Biochemist: The target is ribose 5-phosphate isomerase B from Clostridia: MKIGFGNDHAARGEIRAELMEHLKSRGHEVVDFGYAGEGAADYPVYARKVAHAVLSGEVECGILVCGTGIGMSIAANKVHGIRCAVCPDAYSAEKAREHNNANMIAIGARVVGPESLKVIMDSYLGATYNPKYDHRIAQIAEIEQAGE

The starting design is an antibody Fv: VH: EVKLHQSGAELVNPGASVKISCKAPGYPSAVPGIEWVKQRPGHGLEWIGEINLKNGKANYNEKFKDKATFTADTSSNTAYMQLSSLTSDDSAVYYCAKEAIVYWGQGTTVTVSS VL: DIELTQSPSSMYASLGERVTITCKASQDVDDAINWFQQKPGKSPKTLIYHSDDLLDGVPSRFSGSGSGQDYSLIISSLEFEDMGIYYCLQHDKNSATFGGGTKLELK

Here is the predicted structure of the unmutated complex.
Amino acid sequence: MKIGFGNDHAARGEIRAELMEHLKSRGHEVVDFGYAGEGAADYPVYARKVAHAVLSGEVECGILVCGTGIGMSIAANKVHGIRCAVCPDAYSAEKAREHNNANMIAIGARVVGPESLKVIMDSYLGATYNPKYDHRIAQIAEIEQAGE
Amino acid sequence: EVKLHQSGAELVNPGASVKISCKAPGYPSAVPGIEWVKQRPGHGLEWIGEINLKNGKANYNEKFKDKATFTADTSSNTAYMQLSSLTSDDSAVYYCAKEAIVYWGQGTTVTVSS
Amino acid sequence: DIELTQSPSSMYASLGERVTITCKASQDVDDAINWFQQKPGKSPKTLIYHSDDLLDGVPSRFSGSGSGQDYSLIISSLEFEDMGIYYCLQHDKNSATFGGGTKLELK
Repeated sequence: MKIGFGNDHAARGEIRAELMEHLKSRGHEVVDFGYAGEGAADYPVYARKVAHAVLSGEVECGILVCGTGIGMSIAANKVHGIRCAVCPDAYSAEKAREHNNANMIAIGARVVGPESLKVIMDSYLGATYNPKYDHRIAQIAEIEQAGE
Repeated sequence: EVKLHQSGAELVNPGASVKISCKAPGYPSAVPGIEWVKQRPGHGLEWIGEINLKNGKANYNEKFKDKATFTADTSSNTAYMQLSSLTSDDSAVYYCAKEAIVYWGQGTTVTVSS
Repeated sequence: DIELTQSPSSMYASLGERVTITCKASQDVDDAINWFQQKPGKSPKTLIYHSDDLLDGVPSRFSGSGSGQDYSLIISSLEFEDMGIYYCLQHDKNSATFGGGTKLELK
């Protein structure tokens, strides 16, 4: 798959490189949206970049990595058309695609170790959405359109 | 509420082809699938398959693989189904549907003359 | 293919009566059952989504229940406008199949 990768400072350096290398080793193409710098990062900036790449079709899905996954997920979900799931485990990651058709996930580098992060990503990427949930996905989109 | 609008009734000769349209104006792209269903007079319903309006990818019921061809016009949010090599068995009402067959089009009656 | 068997194929019921229509799947469909009504010459109208979710604008006298392979549509008190043919369908995974229908006639 073609995957948009985004992170904040909690996943900079070796951890982001290791995760992206893992995805490439599984045959995925990774588009790196950052943060590749030093110091603190404004995590909503990178969540937003990946979100727009998903919506434009530049990437097929997005993976966000921060301390807990929560902040980047909240930020991504403010972009209309994004369904970003916080995935603390492989079961949640599988169901995020299968049941909820999440087009992005967010994972926490401070919550689980690097090997668990790889398993979570693989579980999400290996899952197939079940279209029986289409009506519920459309209801999520209706909430966005209503501007509540 | 999703309002699906299908093209009008068709009277066609055996061996010909027909193309039916289904437009979903103002519909959010979050659920881009359009499904097609056949209902013969006095019979049950059969799922023909589906097409993704966003990328044109189609999934067919094996029974209809050699009968139906789906296309999509993403810019107009319109799906098309072409039925080929028409016989009397193809005389039916054809529906498009969305959101796991929750919303139905008004139907298009195809009558294959004898 | 998943087969759906509706029972009964037709029935006669009085106004105010409680009506139950059943749909049995040949395998577990994990609540992927919709129920819809079709009146003569009209397009289908969905009543129930995902086993028991009532659609907006559908009267509250309609309800759905069931799990696994066994599902039911219930009309708590039949009204004149409820005449027609009722269908179940399953939409689990990447396909859909339909029940044979139940023709509901008054009195």

How does it sit?

Structural biologist: Every structure and binding outcome here comes from computation, not experiment. Numbering runs sequentially along each chain, and antibody residues are labelled heavy or light.

The Fv lies against a helical stretch of the target. Target Lys132 forms a salt bridge with light Asp30 and a backbone hydrogen bond with light Tyr49. Target His135 is surrounded by heavy Glu99, Val102 and Tyr103 and light Tyr49 and Leu55, while target Arg136 pairs with light Asp53.

Biochemist: What does light p.Leu55Phe do?

Structural biologist: Predicted binding is essentially unchanged. Both side chains rest against target His135 from CDR-L2, and the aromatic ring apparently adds little. The starting design remains the parent, the best so far, on which the next candidate is built.

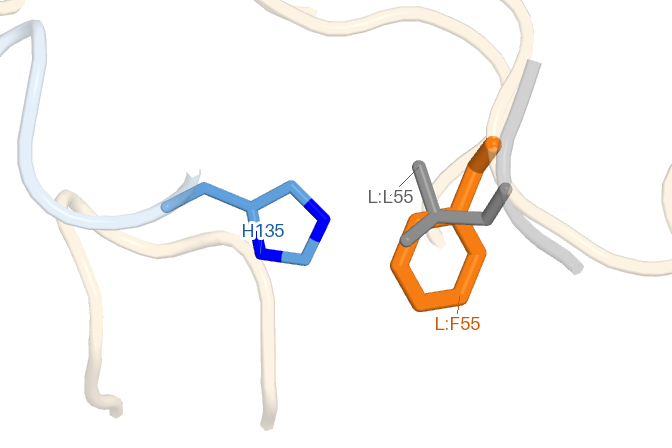
Light p.Leu55Phe is shown with the old side chain gray, the new one orange and target His135 blue. Throughout, dashed lines are the polar contacts of just the one model drawn; the description keeps to bonds found in a majority of the models.

Biochemist: And light p.His91Leu?

Structural biologist: This candidate is predicted to bind more tightly and becomes the parent. In CDR-L3, histidine only grazes target Asn130 and Lys132, whereas leucine packs against the lysine, perhaps suiting its hydrocarbon stem. That lysine does lose a backbone hydrogen bond with light Asp30 and contact with light His50.

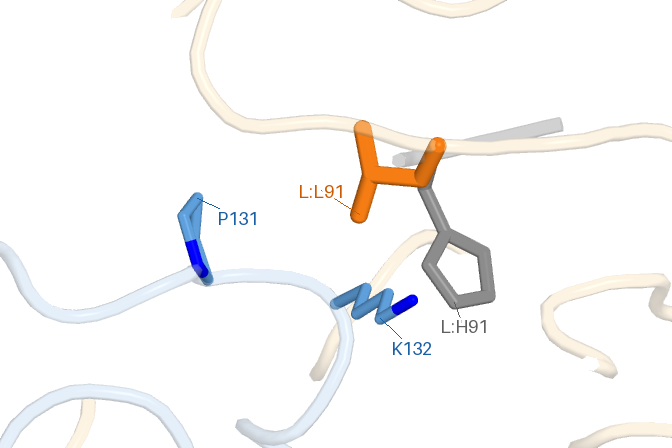
Light p.His91Leu is shown with target Pro131 and Lys132.

Biochemist: What about heavy p.Gly33Arg?

Structural biologist: The modelled interaction gets stronger, so the replacement is kept. This CDR-H1 glycine makes no consistent contact, but arginine reaches target Pro131. The added packing may outweigh a lost hydrogen bond between light Asp92 and target Asn130.

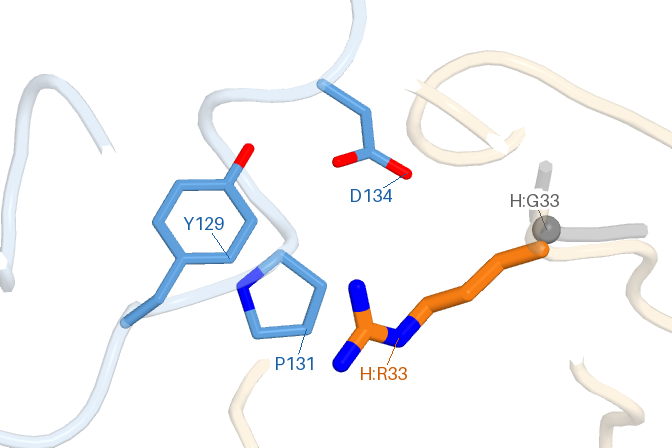
Heavy p.Gly33Arg appears with target Tyr129, Pro131 and Asp134.

Biochemist: How does heavy p.Pro28Asn fare?

Structural biologist: The calculation shows no real preference, and the parent stays. Proline in CDR-H1 lies against target Ala138 and Ala141, while asparagine merely brushes Ala141 and Gln145. Heavy Arg33 gains contact with target Tyr129, possibly compensating.

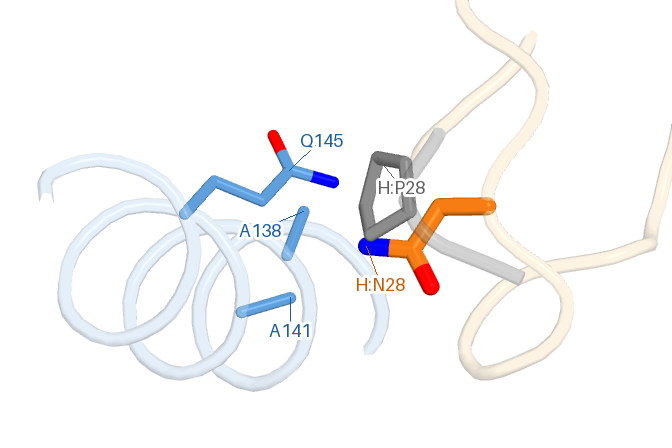
Heavy p.Pro28Asn is drawn with target Ala138, Ala141 and Gln145.

Biochemist: What happens with heavy p.Ile101Phe/light p.Leu91His/light p.Asn94Gly?

Structural biologist: The combination is favored by the calculation and becomes the parent. Restored light His91 packs against target Lys132, which leucine only skims in the outgoing parent's model. Light Gly94 gains a faint contact with target Pro131, and neither residue at heavy 101 in CDR-H3 steadily touches the target.

Light Asp92 gains a hydrogen bond to target Asn130 and a salt bridge to Lys132, and light His50 returns to that lysine, although light Lys93 loses its packing. No single replacement can take the credit.

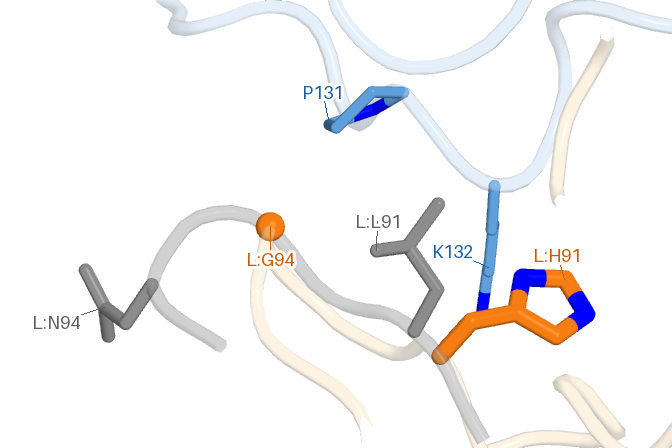
Light p.Leu91His/light p.Asn94Gly is shown with target Pro131 and Lys132.

Biochemist: And heavy p.Ala100Asn/heavy p.Val102Leu/light p.Gly94Arg?

Structural biologist: That candidate is predicted to bind far more weakly. Heavy 100 trades packing on target Lys132 for contact with Asp134 and a hydrogen bond to the Pro131 backbone. Heavy Leu102 still meets target His135, but light Arg94 finds no steady partner. Light Tyr49 loses its hydrogen bond, and heavy Glu99 and light His50 each lose some packing. The three replacements' effects cannot be separated here.

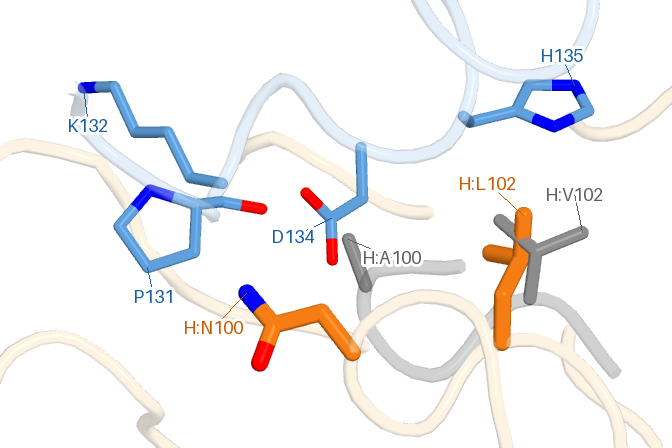
Heavy p.Ala100Asn/heavy p.Val102Leu appears with target Pro131, Lys132, Asp134 and His135.

Biochemist: What does light p.Tyr49Lys do in the framework?

Structural biologist: It is predicted to weaken binding. Tyrosine hydrogen-bonds to the target Lys132 backbone and lies against His135 and Arg136. Lysine keeps only the His135 packing and brings positive charge near Arg136, probably repelling it. Light His50 picks up the backbone bond, apparently without making up the loss.

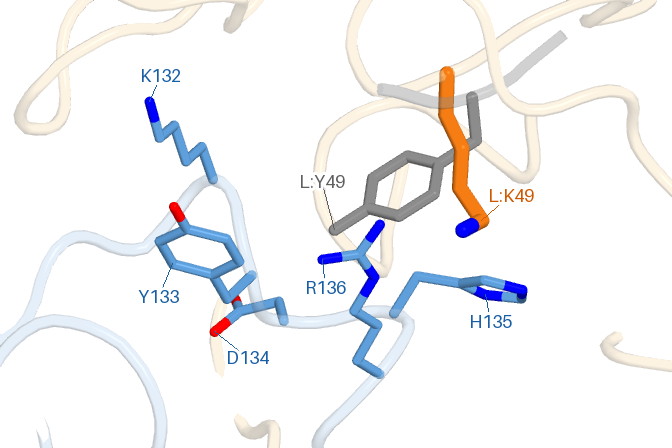
Light p.Tyr49Lys is drawn with target Lys132 through Arg136.

Biochemist: And light p.Tyr49Arg?

Structural biologist: It too is disfavored by the calculation relative to the parent. Arginine retains target His135, and light His50 again takes over the backbone bond. As with lysine, lost tyrosine contacts and like charge beside target Arg136 are plausible causes.

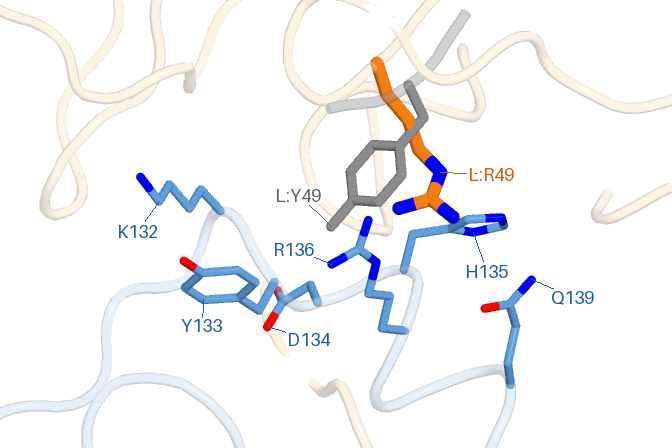
Light p.Tyr49Arg is shown with target Lys132 through Arg136 and Gln139.

Biochemist: What about light p.Leu55Thr?

Structural biologist: The modelled interaction gets weaker. Leucine touches target His135 only lightly in this parent, and threonine has no lasting contact. Light Tyr49 also loses its hydrogen bond and its packing on target Arg136. Since phenylalanine is tolerated, a sizeable hydrophobic residue here may help position that tyrosine.

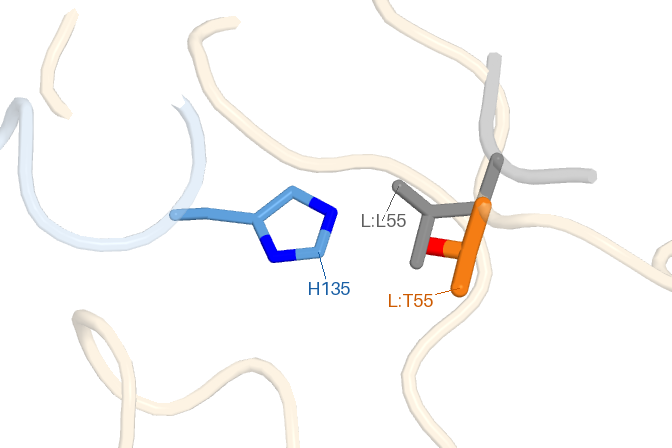
Light p.Leu55Thr appears with target His135.

Biochemist: How does light p.Tyr49Phe compare?

Structural biologist: It is predicted to bind more weakly than the parent. The ring still meets target His135, but without the hydroxyl there is no bond to the Lys132 backbone, and Arg136 packing disappears. Light Asp92 and Lys93 also lose hydrogen bonds to target Asn130. This suggests that the hydroxyl matters even when no charge is introduced.

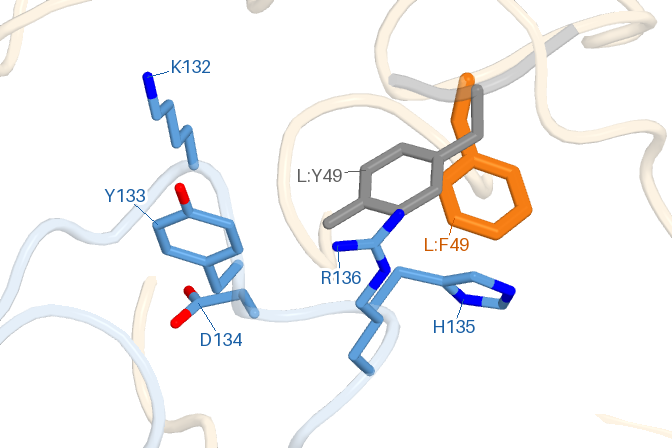
Light p.Tyr49Phe is drawn with target Lys132 through Arg136.

Biochemist: What follows from heavy p.Tyr103Gly?

Structural biologist: It is strongly disfavored by the calculation. This CDR-H3 tyrosine lies against target His135, and glycine removes the ring while likely loosening the loop. The candidate cannot be placed reliably, so its contacts are unknown.

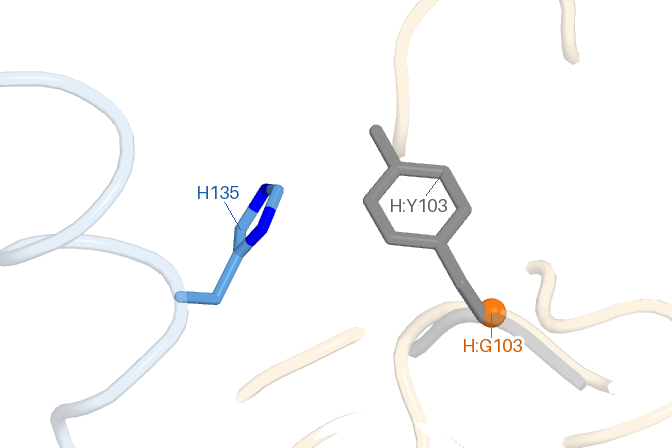
Heavy p.Tyr103Gly is laid onto the parent's pose with target His135.

Biochemist: And heavy p.Ala100Asn alone?

Structural biologist: This replacement is predicted to weaken binding, though less than the combination containing it. Asparagine keeps alanine's packing on target Lys132 and adds a hydrogen bond to its backbone. However, light Tyr49 loses its own bond there and its contact with target Arg136, and light His91 leaves the lysine. The larger, polar side chain may displace better partners.

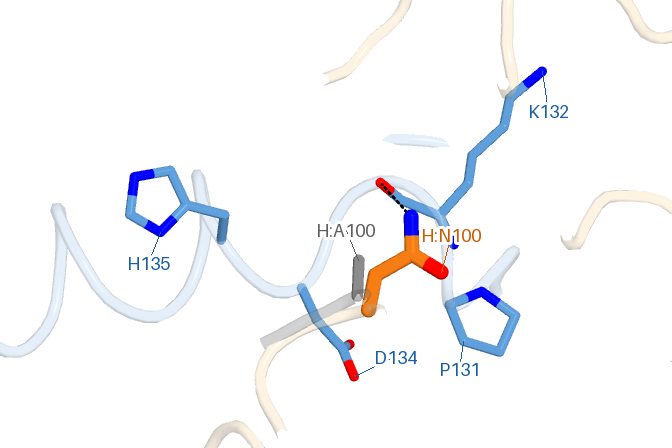
Heavy p.Ala100Asn is shown with target Pro131, Lys132, Asp134 and His135.

Biochemist: What about heavy p.Val31Glu/light p.Asp30Trp/light p.Tyr49Asp?

Structural biologist: The modelled interaction gets much weaker, with no trustworthy pose. In the parent, heavy Val31 nestles against target Asp134, Ile137 and Ala138, where glutamate might be repelled by the aspartate. The candidate also removes the CDR-L1 charge paired with target Lys132, and the ring and hydroxyl of light Tyr49. Any of these could contribute.

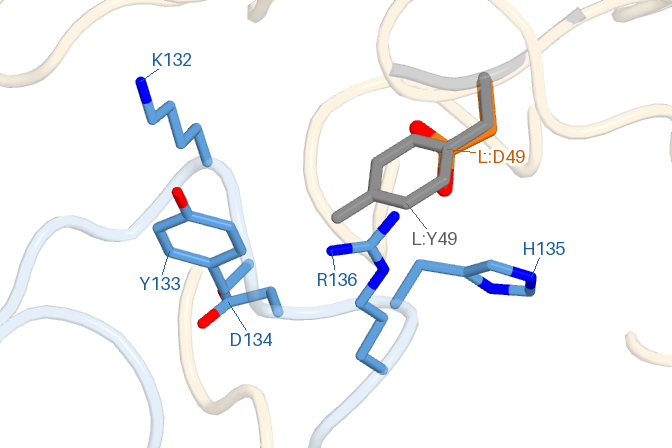
Light p.Tyr49Asp is laid onto the parent's pose with target Lys132 through Arg136.

Biochemist: How does heavy p.Pro28Glu fare?

Structural biologist: Predicted binding stays about level, so the parent is retained. Proline here only grazes target Ala138, Ala141 and Gln145, and glutamate makes no persistent contact. Together with the asparagine result, this suggests a tolerant edge position.

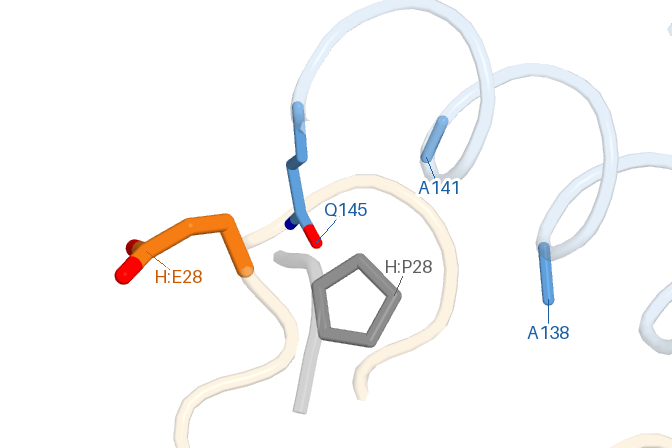
Heavy p.Pro28Glu appears with target Ala138, Ala141 and Gln145.

Biochemist: And heavy p.Val31Lys/light p.Asp30Phe/light p.Gly94Val?

Structural biologist: These are predicted to weaken binding greatly, and the model settles on no dependable arrangement. The compact heavy Val31 and the light Asp30 salt bridge are again replaced, while valine adds bulk where glycine skims target Pro131. The shared positions are suspects, but neither is changed alone.

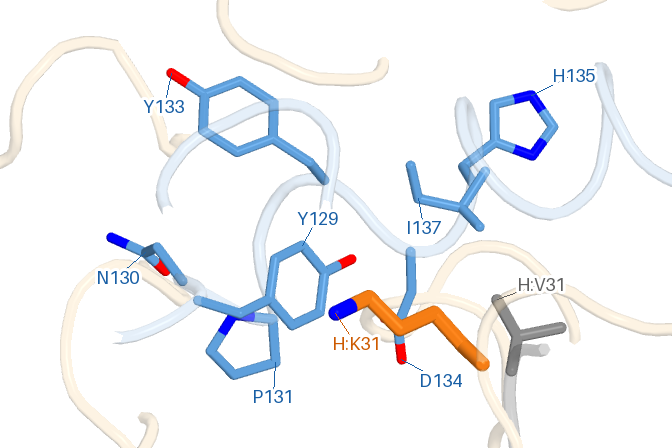
Heavy p.Val31Lys is laid onto the parent's pose with target residues including Pro131, Asp134 and Ile137.

Biochemist: What does light p.Asp92Tyr do?

Structural biologist: The candidate is predicted to bind far more weakly. This CDR-L3 aspartate hydrogen-bonds to target Asn130 and pairs with Lys132, while tyrosine holds neither. Light Tyr49 and Lys93 lose their hydrogen bonds too, suggesting that the small acidic side chain supports a wider network.

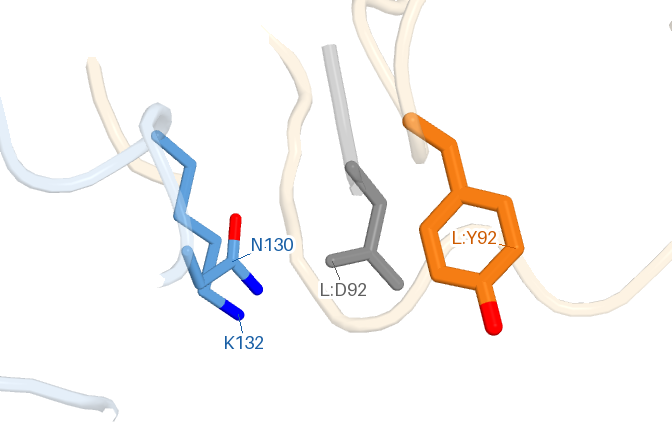
Light p.Asp92Tyr is drawn with target Asn130 and Lys132.

Biochemist: Which design is best overall?

Structural biologist: It carries heavy p.Gly33Arg/heavy p.Ile101Phe/light p.Asn94Gly, with light His91 restored, and is predicted to bind far more tightly than the start, with a confidently modelled interface.

Its sequence is: VH: EVKLHQSGAELVNPGASVKISCKAPGYPSAVPRIEWVKQRPGHGLEWIGEINLKNGKANYNEKFKDKATFTADTSSNTAYMQLSSLTSDDSAVYYCAKEAFVYWGQGTTVTVSS VL: DIELTQSPSSMYASLGERVTITCKASQDVDDAINWFQQKPGKSPKTLIYHSDDLLDGVPSRFSGSGSGQDYSLIISSLEFEDMGIYYCLQHDKGSATFGGGTKLELK

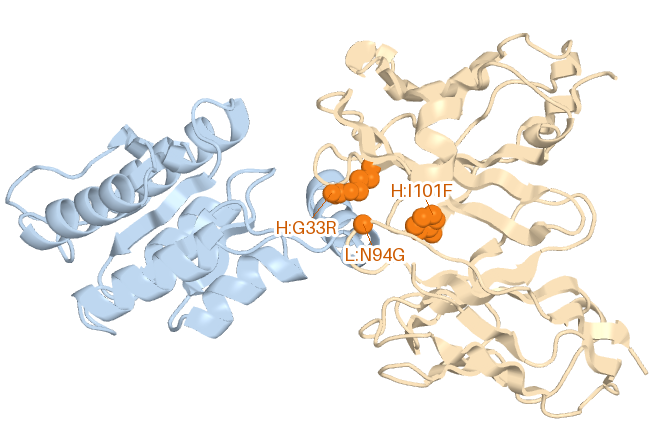
The whole final complex shows the target in pale blue, the binder in pale orange and side chains differing from the start as orange spheres.

Biochemist: What does this target want from a binder?

Structural biologist: The predictions favor surrounding target Lys132 with aspartate at light 92 and probably light 30, beside a small alanine at heavy 100. Around target His135 and Arg136, they favor tyrosines at light 49 and heavy 103 and a sizeable hydrophobic residue at light 55. Heavy Glu99 and light Asp53 provide polar partners there, though neither is varied. Arginine at heavy 33 usefully reaches target Pro131, while the case for valine at heavy 31 rests on its contacts and combined replacements.

The predictions disfavor positive charge or a missing hydroxyl at light 49, threonine at light 55, tyrosine at light 92, glycine at heavy 103, and asparagine at heavy 100, where a new hydrogen bond comes with the loss of existing contacts.